# Redesigning a nanobody against a bacterial acyl carrier protein

The starting design was a nanobody that sat against a largely helical face of a bacterial acyl carrier protein, with its CDR3 loop and part of its framework supplying most of the contact. Every structure and every effect on binding described here came from computation rather than measurement.

Target sequence: MTREEIIQKVNSTLAEEFEVDESKISPEGAIKDVLSLDSLSLVDLVAVVNYTFKIKIPTEDLRKIETFNDLYDYIEQHAK

Starting nanobody: EVQLVESGGGLVQAGGSLRLFCAASGFTFSNYDDAWLRQAPGKRREWVADIRSSGSTNYADSVKDRFTISRDNAKNTVSLQMNSLKPEDTAIYFCARVELLDDYPYFSMKGVNLYWGQGTQVTVSS

Predicted complex (target, then binder):
């Protein structure tokens, strides 16, 4: 997948799953704040990414993912 | 060595009951939230139930009033009691724990550890 395809897939999937306006998702946005995450909705996020992109995110990598740009970068490097 | 190990899965008839267990070991922090998720063939892993560090519980609409999550701190286990089972409950069930690190007084991406078990199969036949 190209980075552009990853961005579109991530934004549409997460906007639908977390019931947020897709226009509020920006590369600089903090995922935690934009999706209003708490500890357990973080589990949902990881599960959605795993299913959508076939990526397991280890806890040490998860702590490095703060913005949507960080998530796009991670997926680009780990997706097949 | 942090571990979550699920057990209690198996084959059961529709309308039956089953109790799953998640044994937790090796955790160093006392503030954690636990969840059960499940994954049916060809579907994404979906949240089923959770129990917060406060003891508050939440359930997916599809399992509400049939499933009960509980935690036994003395045995370091999390359980899922599943009653009135249906064929659509057939899945691999996973427990997950979000450990909240003491250095972070409120939720942050840097202030958590997320752990998964390896899963236990539940099969409900009609």
């Amino acid at each position: 997948m190209t980075r552009e395809e990853i961005i579109q897939k991530v934004n549409s999937t997460l906007a639908e799953e977390f019931e947020v306006d897709e226009s509020k998702i920006s590369p600089e946005g903090a995922i935690k704040d934009v999706l209003s995450l708490d500890s357990l909705s973080l589990v949902d996020l990881v599960a959605v990414v795993n299913y959508t992109f076939k990526i397991k995110i280890p806890t040490e990598d998860l702590r490095k993912i703060e913005t949507f740009n960080d998530l796009y970068d991670y997926i680009e490097q780990h997706a097949k | 060595e942090v571990q979550l190990v699920e057990s209690g899965g198996g084959l059961v008839q529709a309308g039956g009951s089953l109790r799953l267990f998640c044994a937790a070991s090796g955790f160093t922090f006392s503030n954690y939230d636990d969840a059960w998720l499940r994954q049916a063939p060809g579907k994404r892993r979906e949240w089923v139930a959770d129990i917060r560090s406060s003891g508050s519980t939440n359930y997916a609409d599809s399992v509400k009033d049939r499933f009960t999550i509980s935690r036994d701190n003395a045995k370091n286990t999390v359980s899922l009691q599943m009653n009135s089972l249906k064929p659509e409950d057939t899945a691999i069930y996973f427990c997950a724990r979000v450990e909240l690190l003491d250095d972070y007084p409120y939720f942050s991406m840097k202030g958590v550890n997320l752990y998964w078990g390896q899963g236990t199969q539940v099969t409900v036949s009609s």

Numbering runs sequentially along each chain, not by an antibody scheme. In the binder's CDR3, F107 lay against target K32, L37, D38, S39 and L42, M109 against target L42, and L114 against target V46 and L62. From the framework, L37 and W116 covered target V43, while R44 paired with target E17. Binder D33, D50 and R52 gathered around the target's D38 to L40 stretch. Each new design was built on the best one so far, the template, and compared with it.

Design 1. D33E lengthened a CDR1 aspartate that hydrogen-bonded to target S39 and rested against L40. Predicted binding was weaker, and the template was kept. The variant could not be placed reliably on the target, so no contacts explained the loss, though the longer side chain may have fitted poorly among its neighbors.

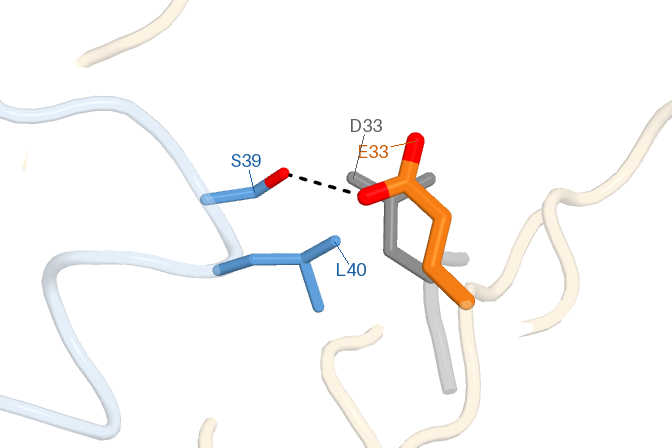
D33E beside target S39 and L40, with the old side chain in gray, the new one in orange and the target residues in blue. Each close-up shows one of several predicted models, with close polar atoms joined by dashes; only those that persist from model to model count as bonds in the text.

Design 2. A35V/A96W/K110N changed two alanines that grazed target L40 and V43, respectively, and a lysine salt-bridged to target E66. The design came out about level in the prediction and was not carried forward. W96 spread over target V43, V46 and A47, and binder R45 gained salt bridges to target E17 and D44, but N110 lost the pairing with E66. Gains and losses may have cancelled.

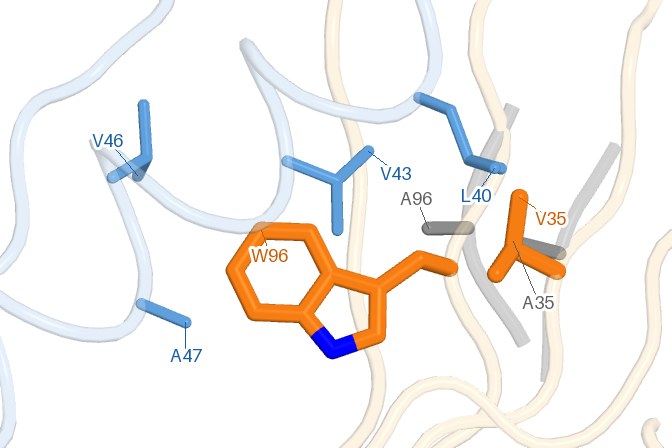
A96W and A35V with target L40, V43, V46 and A47.

Design 3. L100I reshaped a CDR3 leucine that only brushed target S39. Predicted binding was essentially unchanged, and the template stayed. I100 made no lasting contact, suggesting that this side chain lay too far out for its branching to matter.

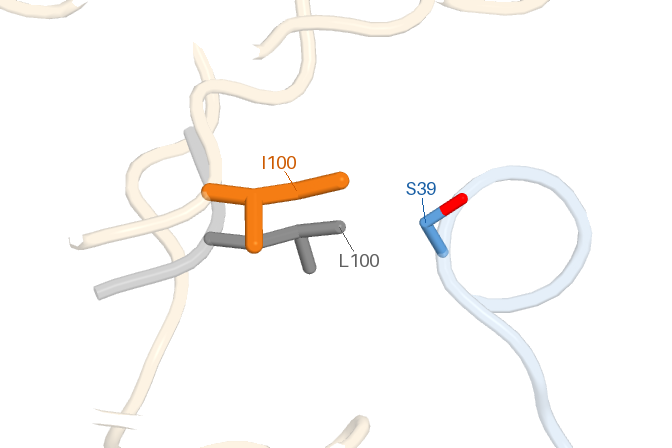
L100I near target S39.

Design 4. R52I/S108W/N113Y replaced an arginine that paired with target D38 and lay against L40, a serine that skimmed target K32, and an asparagine hydrogen-bonded to target R63. The design came out far behind in the prediction, with no dependable binding pose. Lost polar contacts or added bulk in CDR3 could have been responsible, but no substitution could be singled out.

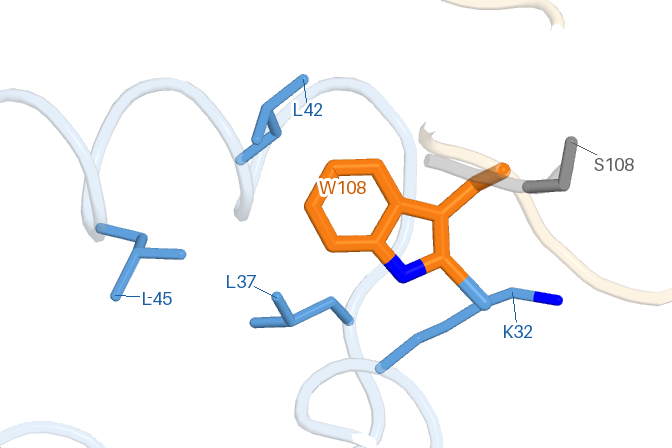
S108W with target K32, L37, L42 and L45.

Design 5. D50Y/R52Y/Y106S changed two CDR2 residues that lay against target L40, with R52 also salt-bridged to target D38, and a CDR3 tyrosine with no regular contact. Predicted binding was much stronger, and this became the template. Y50 hydrogen-bonded to target S39 and pressed against S39 and L40, and binder W47 joined it on L40. Y52 touched the target only lightly, and S106 had no steady partner. Aromatic rings plausibly suited the nonpolar L40 better than charged groups had, although this design alone could not divide the credit.

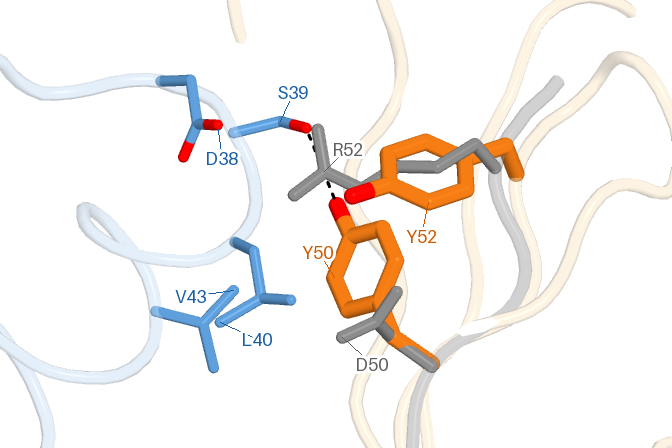
D50Y and R52Y with target D38, S39, L40 and V43.

Design 6. K110W put a tryptophan in place of the CDR3 lysine that lay along target E66 and formed a salt bridge with it. Predicted binding was much weaker. W110 merely grazed target R63, and binder F107 lost its hold on target L37, S39 and L42. Since design 2 had given up the same salt bridge without a net cost, the likelier problem was a bulky ring disturbing the loop.

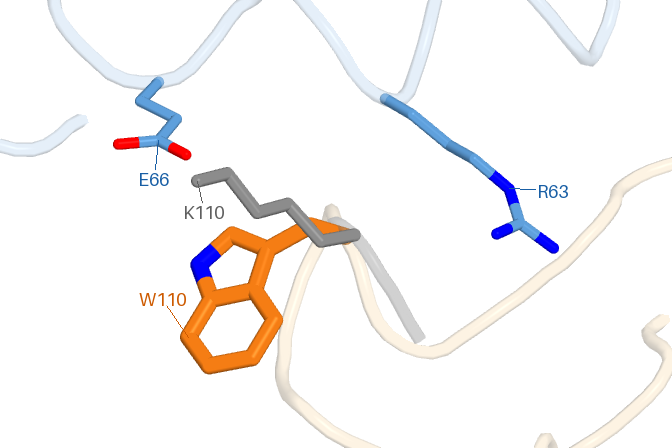
K110W beside target R63 and E66.

Design 7. Y50D restored the original aspartate where the tyrosine hydrogen-bonded to target S39 and covered S39 and L40. The design came out behind in the prediction. D50 still reached L40, but its contacts with S39 were missing and binder W47 left L40. A new hydrogen bond from binder Y52 to target D38 did not make up the difference. This isolated a contribution from Y50, probably through its combination of ring and hydroxyl.

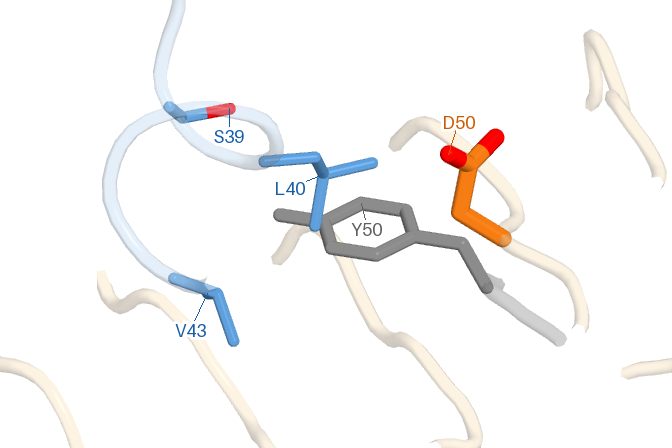
Y50D with target S39, L40 and V43.

Design 8. Y52F/L101I/F107Y altered a tyrosine lightly touching target S39 and L40, a leucine brushing target R63, and the phenylalanine seated among target K32, L37, D38, S39 and L42. Predicted binding was much weaker, and no convincing pose emerged. A hydroxyl may have been hard to accommodate at the closely surrounded position 107, but the other substitutions could also have contributed.

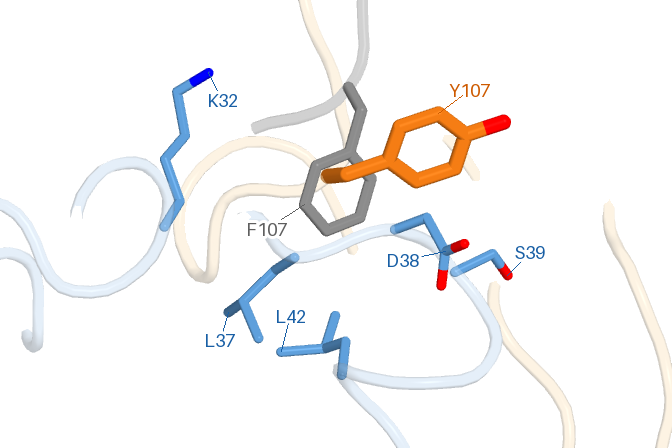
F107Y among target K32, L37, D38, S39 and L42.

Design 9. Y50A/F107Y/L114T changed that same phenylalanine, the tyrosine on target S39 and L40, and a leucine lying against target V43, V46 and L62. In the prediction it fell far behind the template and could not be positioned with confidence. Shrinking two well-packed side chains probably removed useful nonpolar surface, though the effect of F107Y again could not be separated.

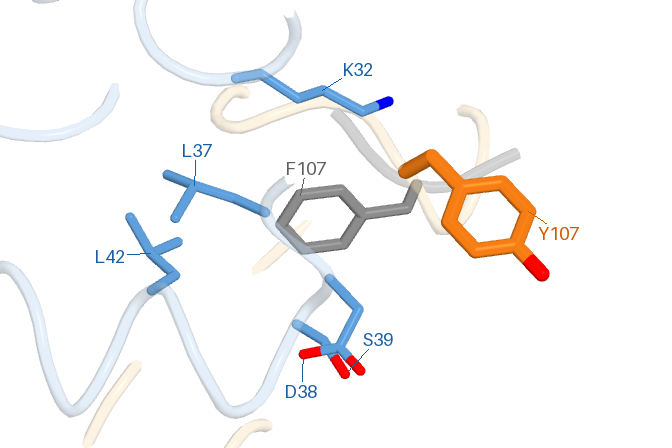
F107Y and the surrounding target residues K32, L37, D38, S39 and L42.

Design 10. Y52V placed a small branched side chain where the CDR2 tyrosine made only glancing contact with target S39 and L40. Predicted binding was much weaker. V52 had no stable contact, and the neighboring binder Y50 lost its hydrogen bond to target S39. The ring at 52 may therefore have worked indirectly, by holding Y50 in position.

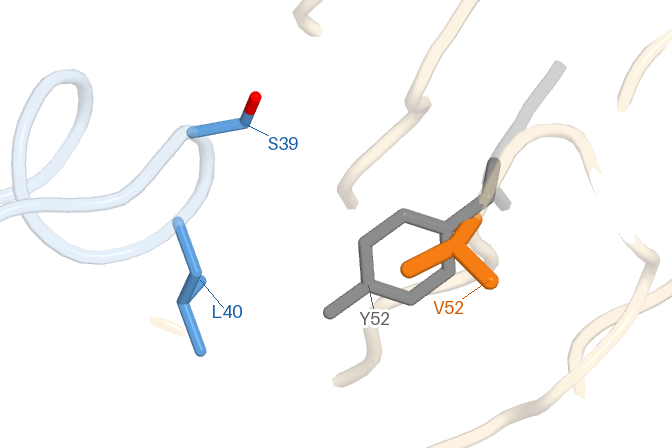
Y52V near target S39 and L40.

Design 11. S54G removed the side chain of a CDR2 serine that had no steady contact with the target. The design came out ahead in the prediction and became the template. G54 made no regular contact either, so the contacts did not explain the gain. Glycine allows backbone angles that other residues disfavor, and it may have eased the turn of the loop.

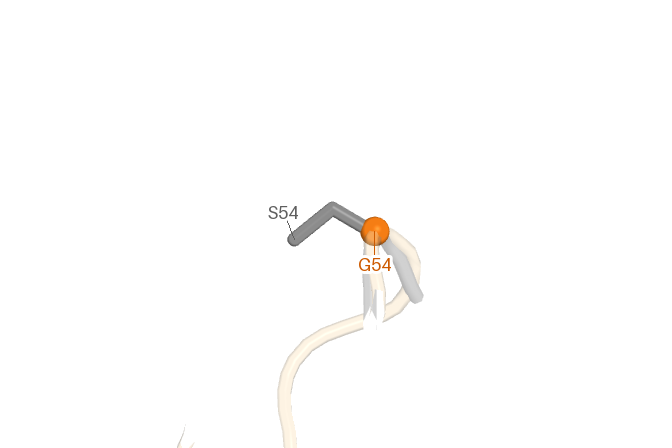
S54G, with no target residue close enough to be drawn.

Design 12. D33E was made on the current template, where the aspartate hydrogen-bonded to target S39 but no longer rested on L40. Predicted binding was stronger, and the substitution was carried forward. E33 kept the hydrogen bond, and binder W47 gained contact with target D44. The same substitution had come out behind in design 1, so the intervening changes, perhaps those in nearby CDR2, seem to have let the longer side chain fit.

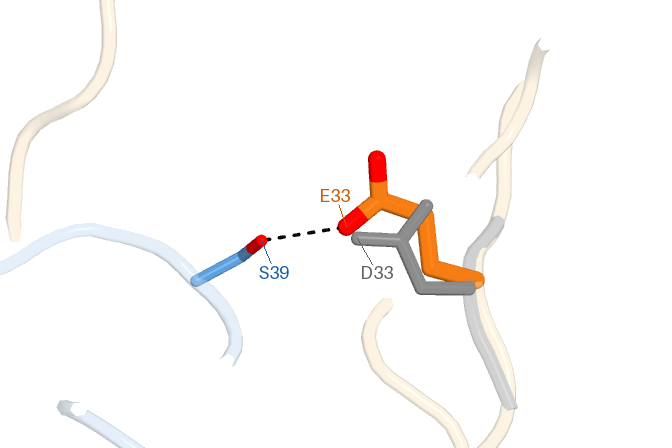
D33E beside target S39.

Design 13. Y32H/L100F/M109F changed two residues without regular target contacts and a methionine nestled against target I31, L42 and I65. Predicted binding stayed about the same, so the template was retained. F109 kept I31 and L42 and traded I65 for target K32, L37 and L45, while F100 grazed target S39. This suggested that the patch could accept either large hydrophobic side chain at 109.

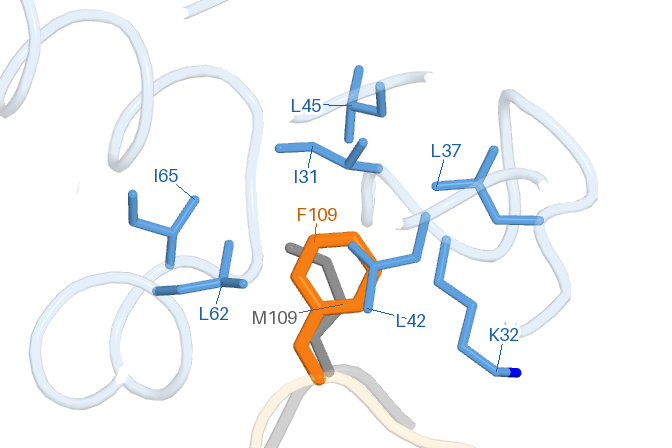
M109F with target I31, K32, L37, L42, L45, L62 and I65.

Design 14. Y50N/F107L/N113E replaced the tyrosine on target S39 and L40, the phenylalanine spanning target K32, L37, D38, S39 and L42, and an asparagine now hydrogen-bonded to target T59. The prediction put it far behind, without a trustworthy pose. Losing two aromatic rings and adding a negative charge against an acidic protein were both plausible causes, and they could not be told apart.

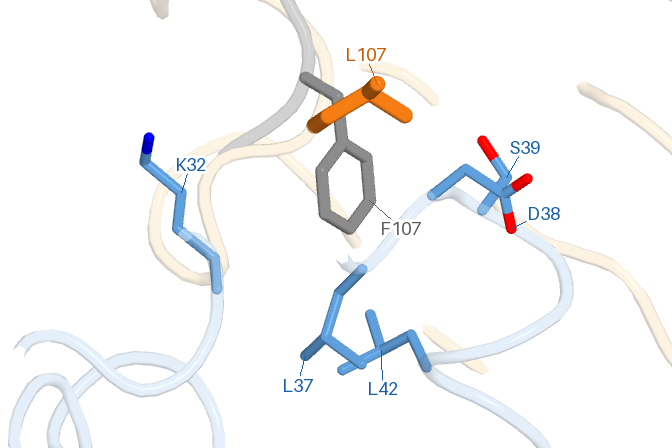
F107L among target K32, L37, D38, S39 and L42.

Design 15. L114H changed the CDR3 leucine whose side chain lay against target V43, V46 and L62 and whose backbone hydrogen-bonded to target T59. Predicted binding was much weaker, and the variant found no reliable placement. The polar imidazole was probably a poor match for a patch made of valine and leucine.

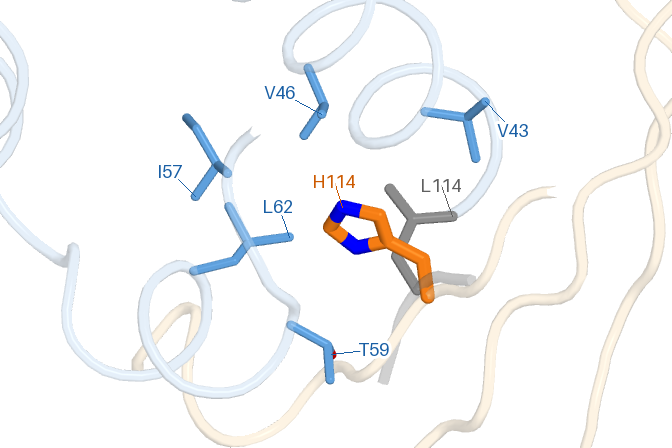
L114H, laid onto the template's pose, with target V43, V46, I57, T59 and L62.

Design 16. V98T exchanged a methyl group for a hydroxyl on a CDR3 valine that lightly touched target S39 and V43. The design came out far behind in the prediction. T98 still brushed V43, but binder W47 lost target D44 and binder M109 lost target I65. Its direct contacts hardly accounted for so large an effect, and the valine may have supported nonpolar packing beneath the loop.

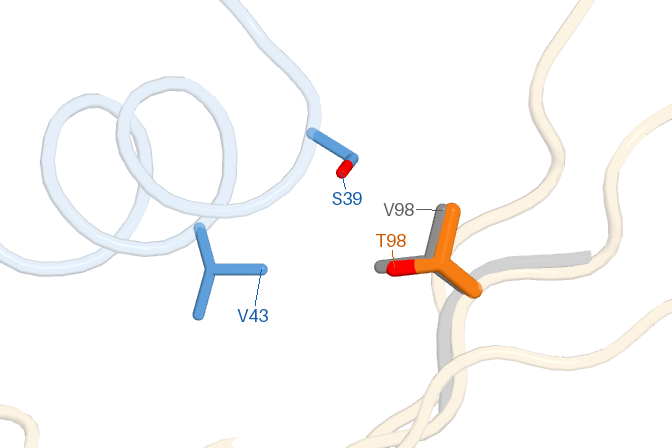
V98T near target S39 and V43.

Design 17. L114F put an aromatic ring in place of the leucine on target V43, V46 and L62. Predicted binding was much weaker. F114 kept those contacts and the backbone hydrogen bond to target T59, but binder W116 lost target V43, and binder M109 shifted from target I65 to L62. The larger ring apparently displaced its neighbors, which suggested that this site selected for shape as well as hydrophobicity.

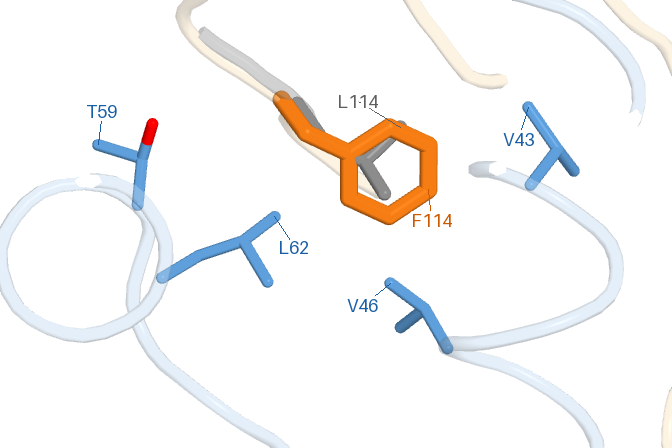
L114F with target V43, V46, T59 and L62.

Design 18. Y50D, now on the template carrying E33 and G54, replaced the tyrosine that hydrogen-bonded to target S39 and covered L40. It came out far behind in the prediction, and no dependable pose was found. The loss was larger than in design 7, perhaps because the aspartate both removed the ring and brought a negative charge near the binder's longer E33.

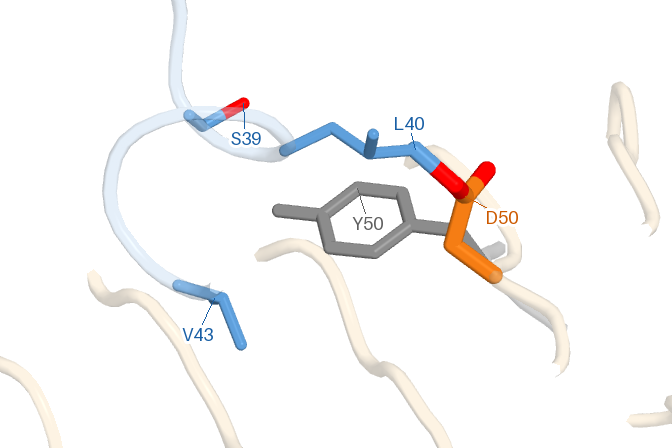
Y50D beside target S39, L40 and V43.

Design 19. Y52R returned the starting arginine to the position where tyrosine skimmed target S39 and L40. Predicted binding was much weaker. R52 did not recover its salt bridge with target D38, binder Y50 lost its hydrogen bond to target S39, and binder W47 left target D44. Valine had cost the same hydrogen bond, strengthening the inference that Y52 braced Y50.

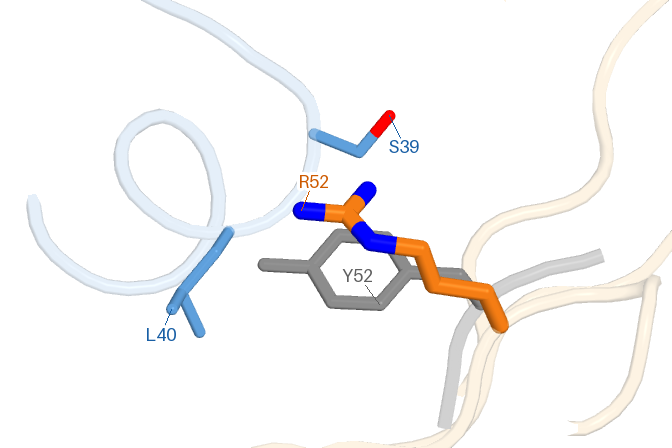
Y52R near target S39 and L40.

The best design overall was design 12, which carried D33E/D50Y/R52Y/S54G/Y106S. Its predicted binding was much stronger than that of the starting nanobody, and its interface was modelled with confidence.

Final nanobody: EVQLVESGGGLVQAGGSLRLFCAASGFTFSNYEDAWLRQAPGKRREWVAYIYSGGSTNYADSVKDRFTISRDNAKNTVSLQMNSLKPEDTAIYFCARVELLDDYPSFSMKGVNLYWGQGTQVTVSS

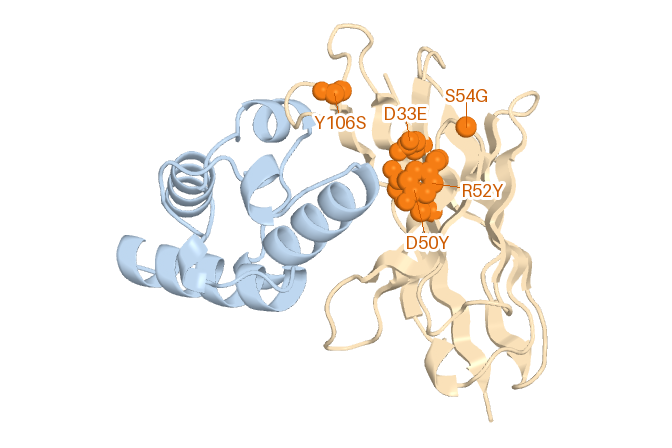
The whole final complex, with the target in pale blue, the binder in pale orange and the side chains that differ from the start as orange spheres.

Taken together, the predictions favored a binder that covered the target's nonpolar L40, L42, V43, V46 and L62 while hydrogen-bonding to its S39 and T59. Around target S39 and L40, they preferred tyrosine at binder position 50, a supporting tyrosine at 52, glycine at 54 and, in that setting, glutamate at 33. In CDR3 they favored valine at 98 and leucine at 114, and appeared to accept methionine or phenylalanine at 109. Binder F107 made broad contact and looked worth keeping, although it was never changed alone. The framework completed the interface, with L37 and W116 on target V43, W47 on target L40 and D44, and R44 paired with target E17.

The predictions argued against aspartate at binder position 50, valine or arginine at 52, threonine at 98, tryptophan at 110, and histidine or phenylalanine at 114. They favored closely fitted aromatic and aliphatic side chains, including those that scarcely met the target but seemed to hold their neighbors against it.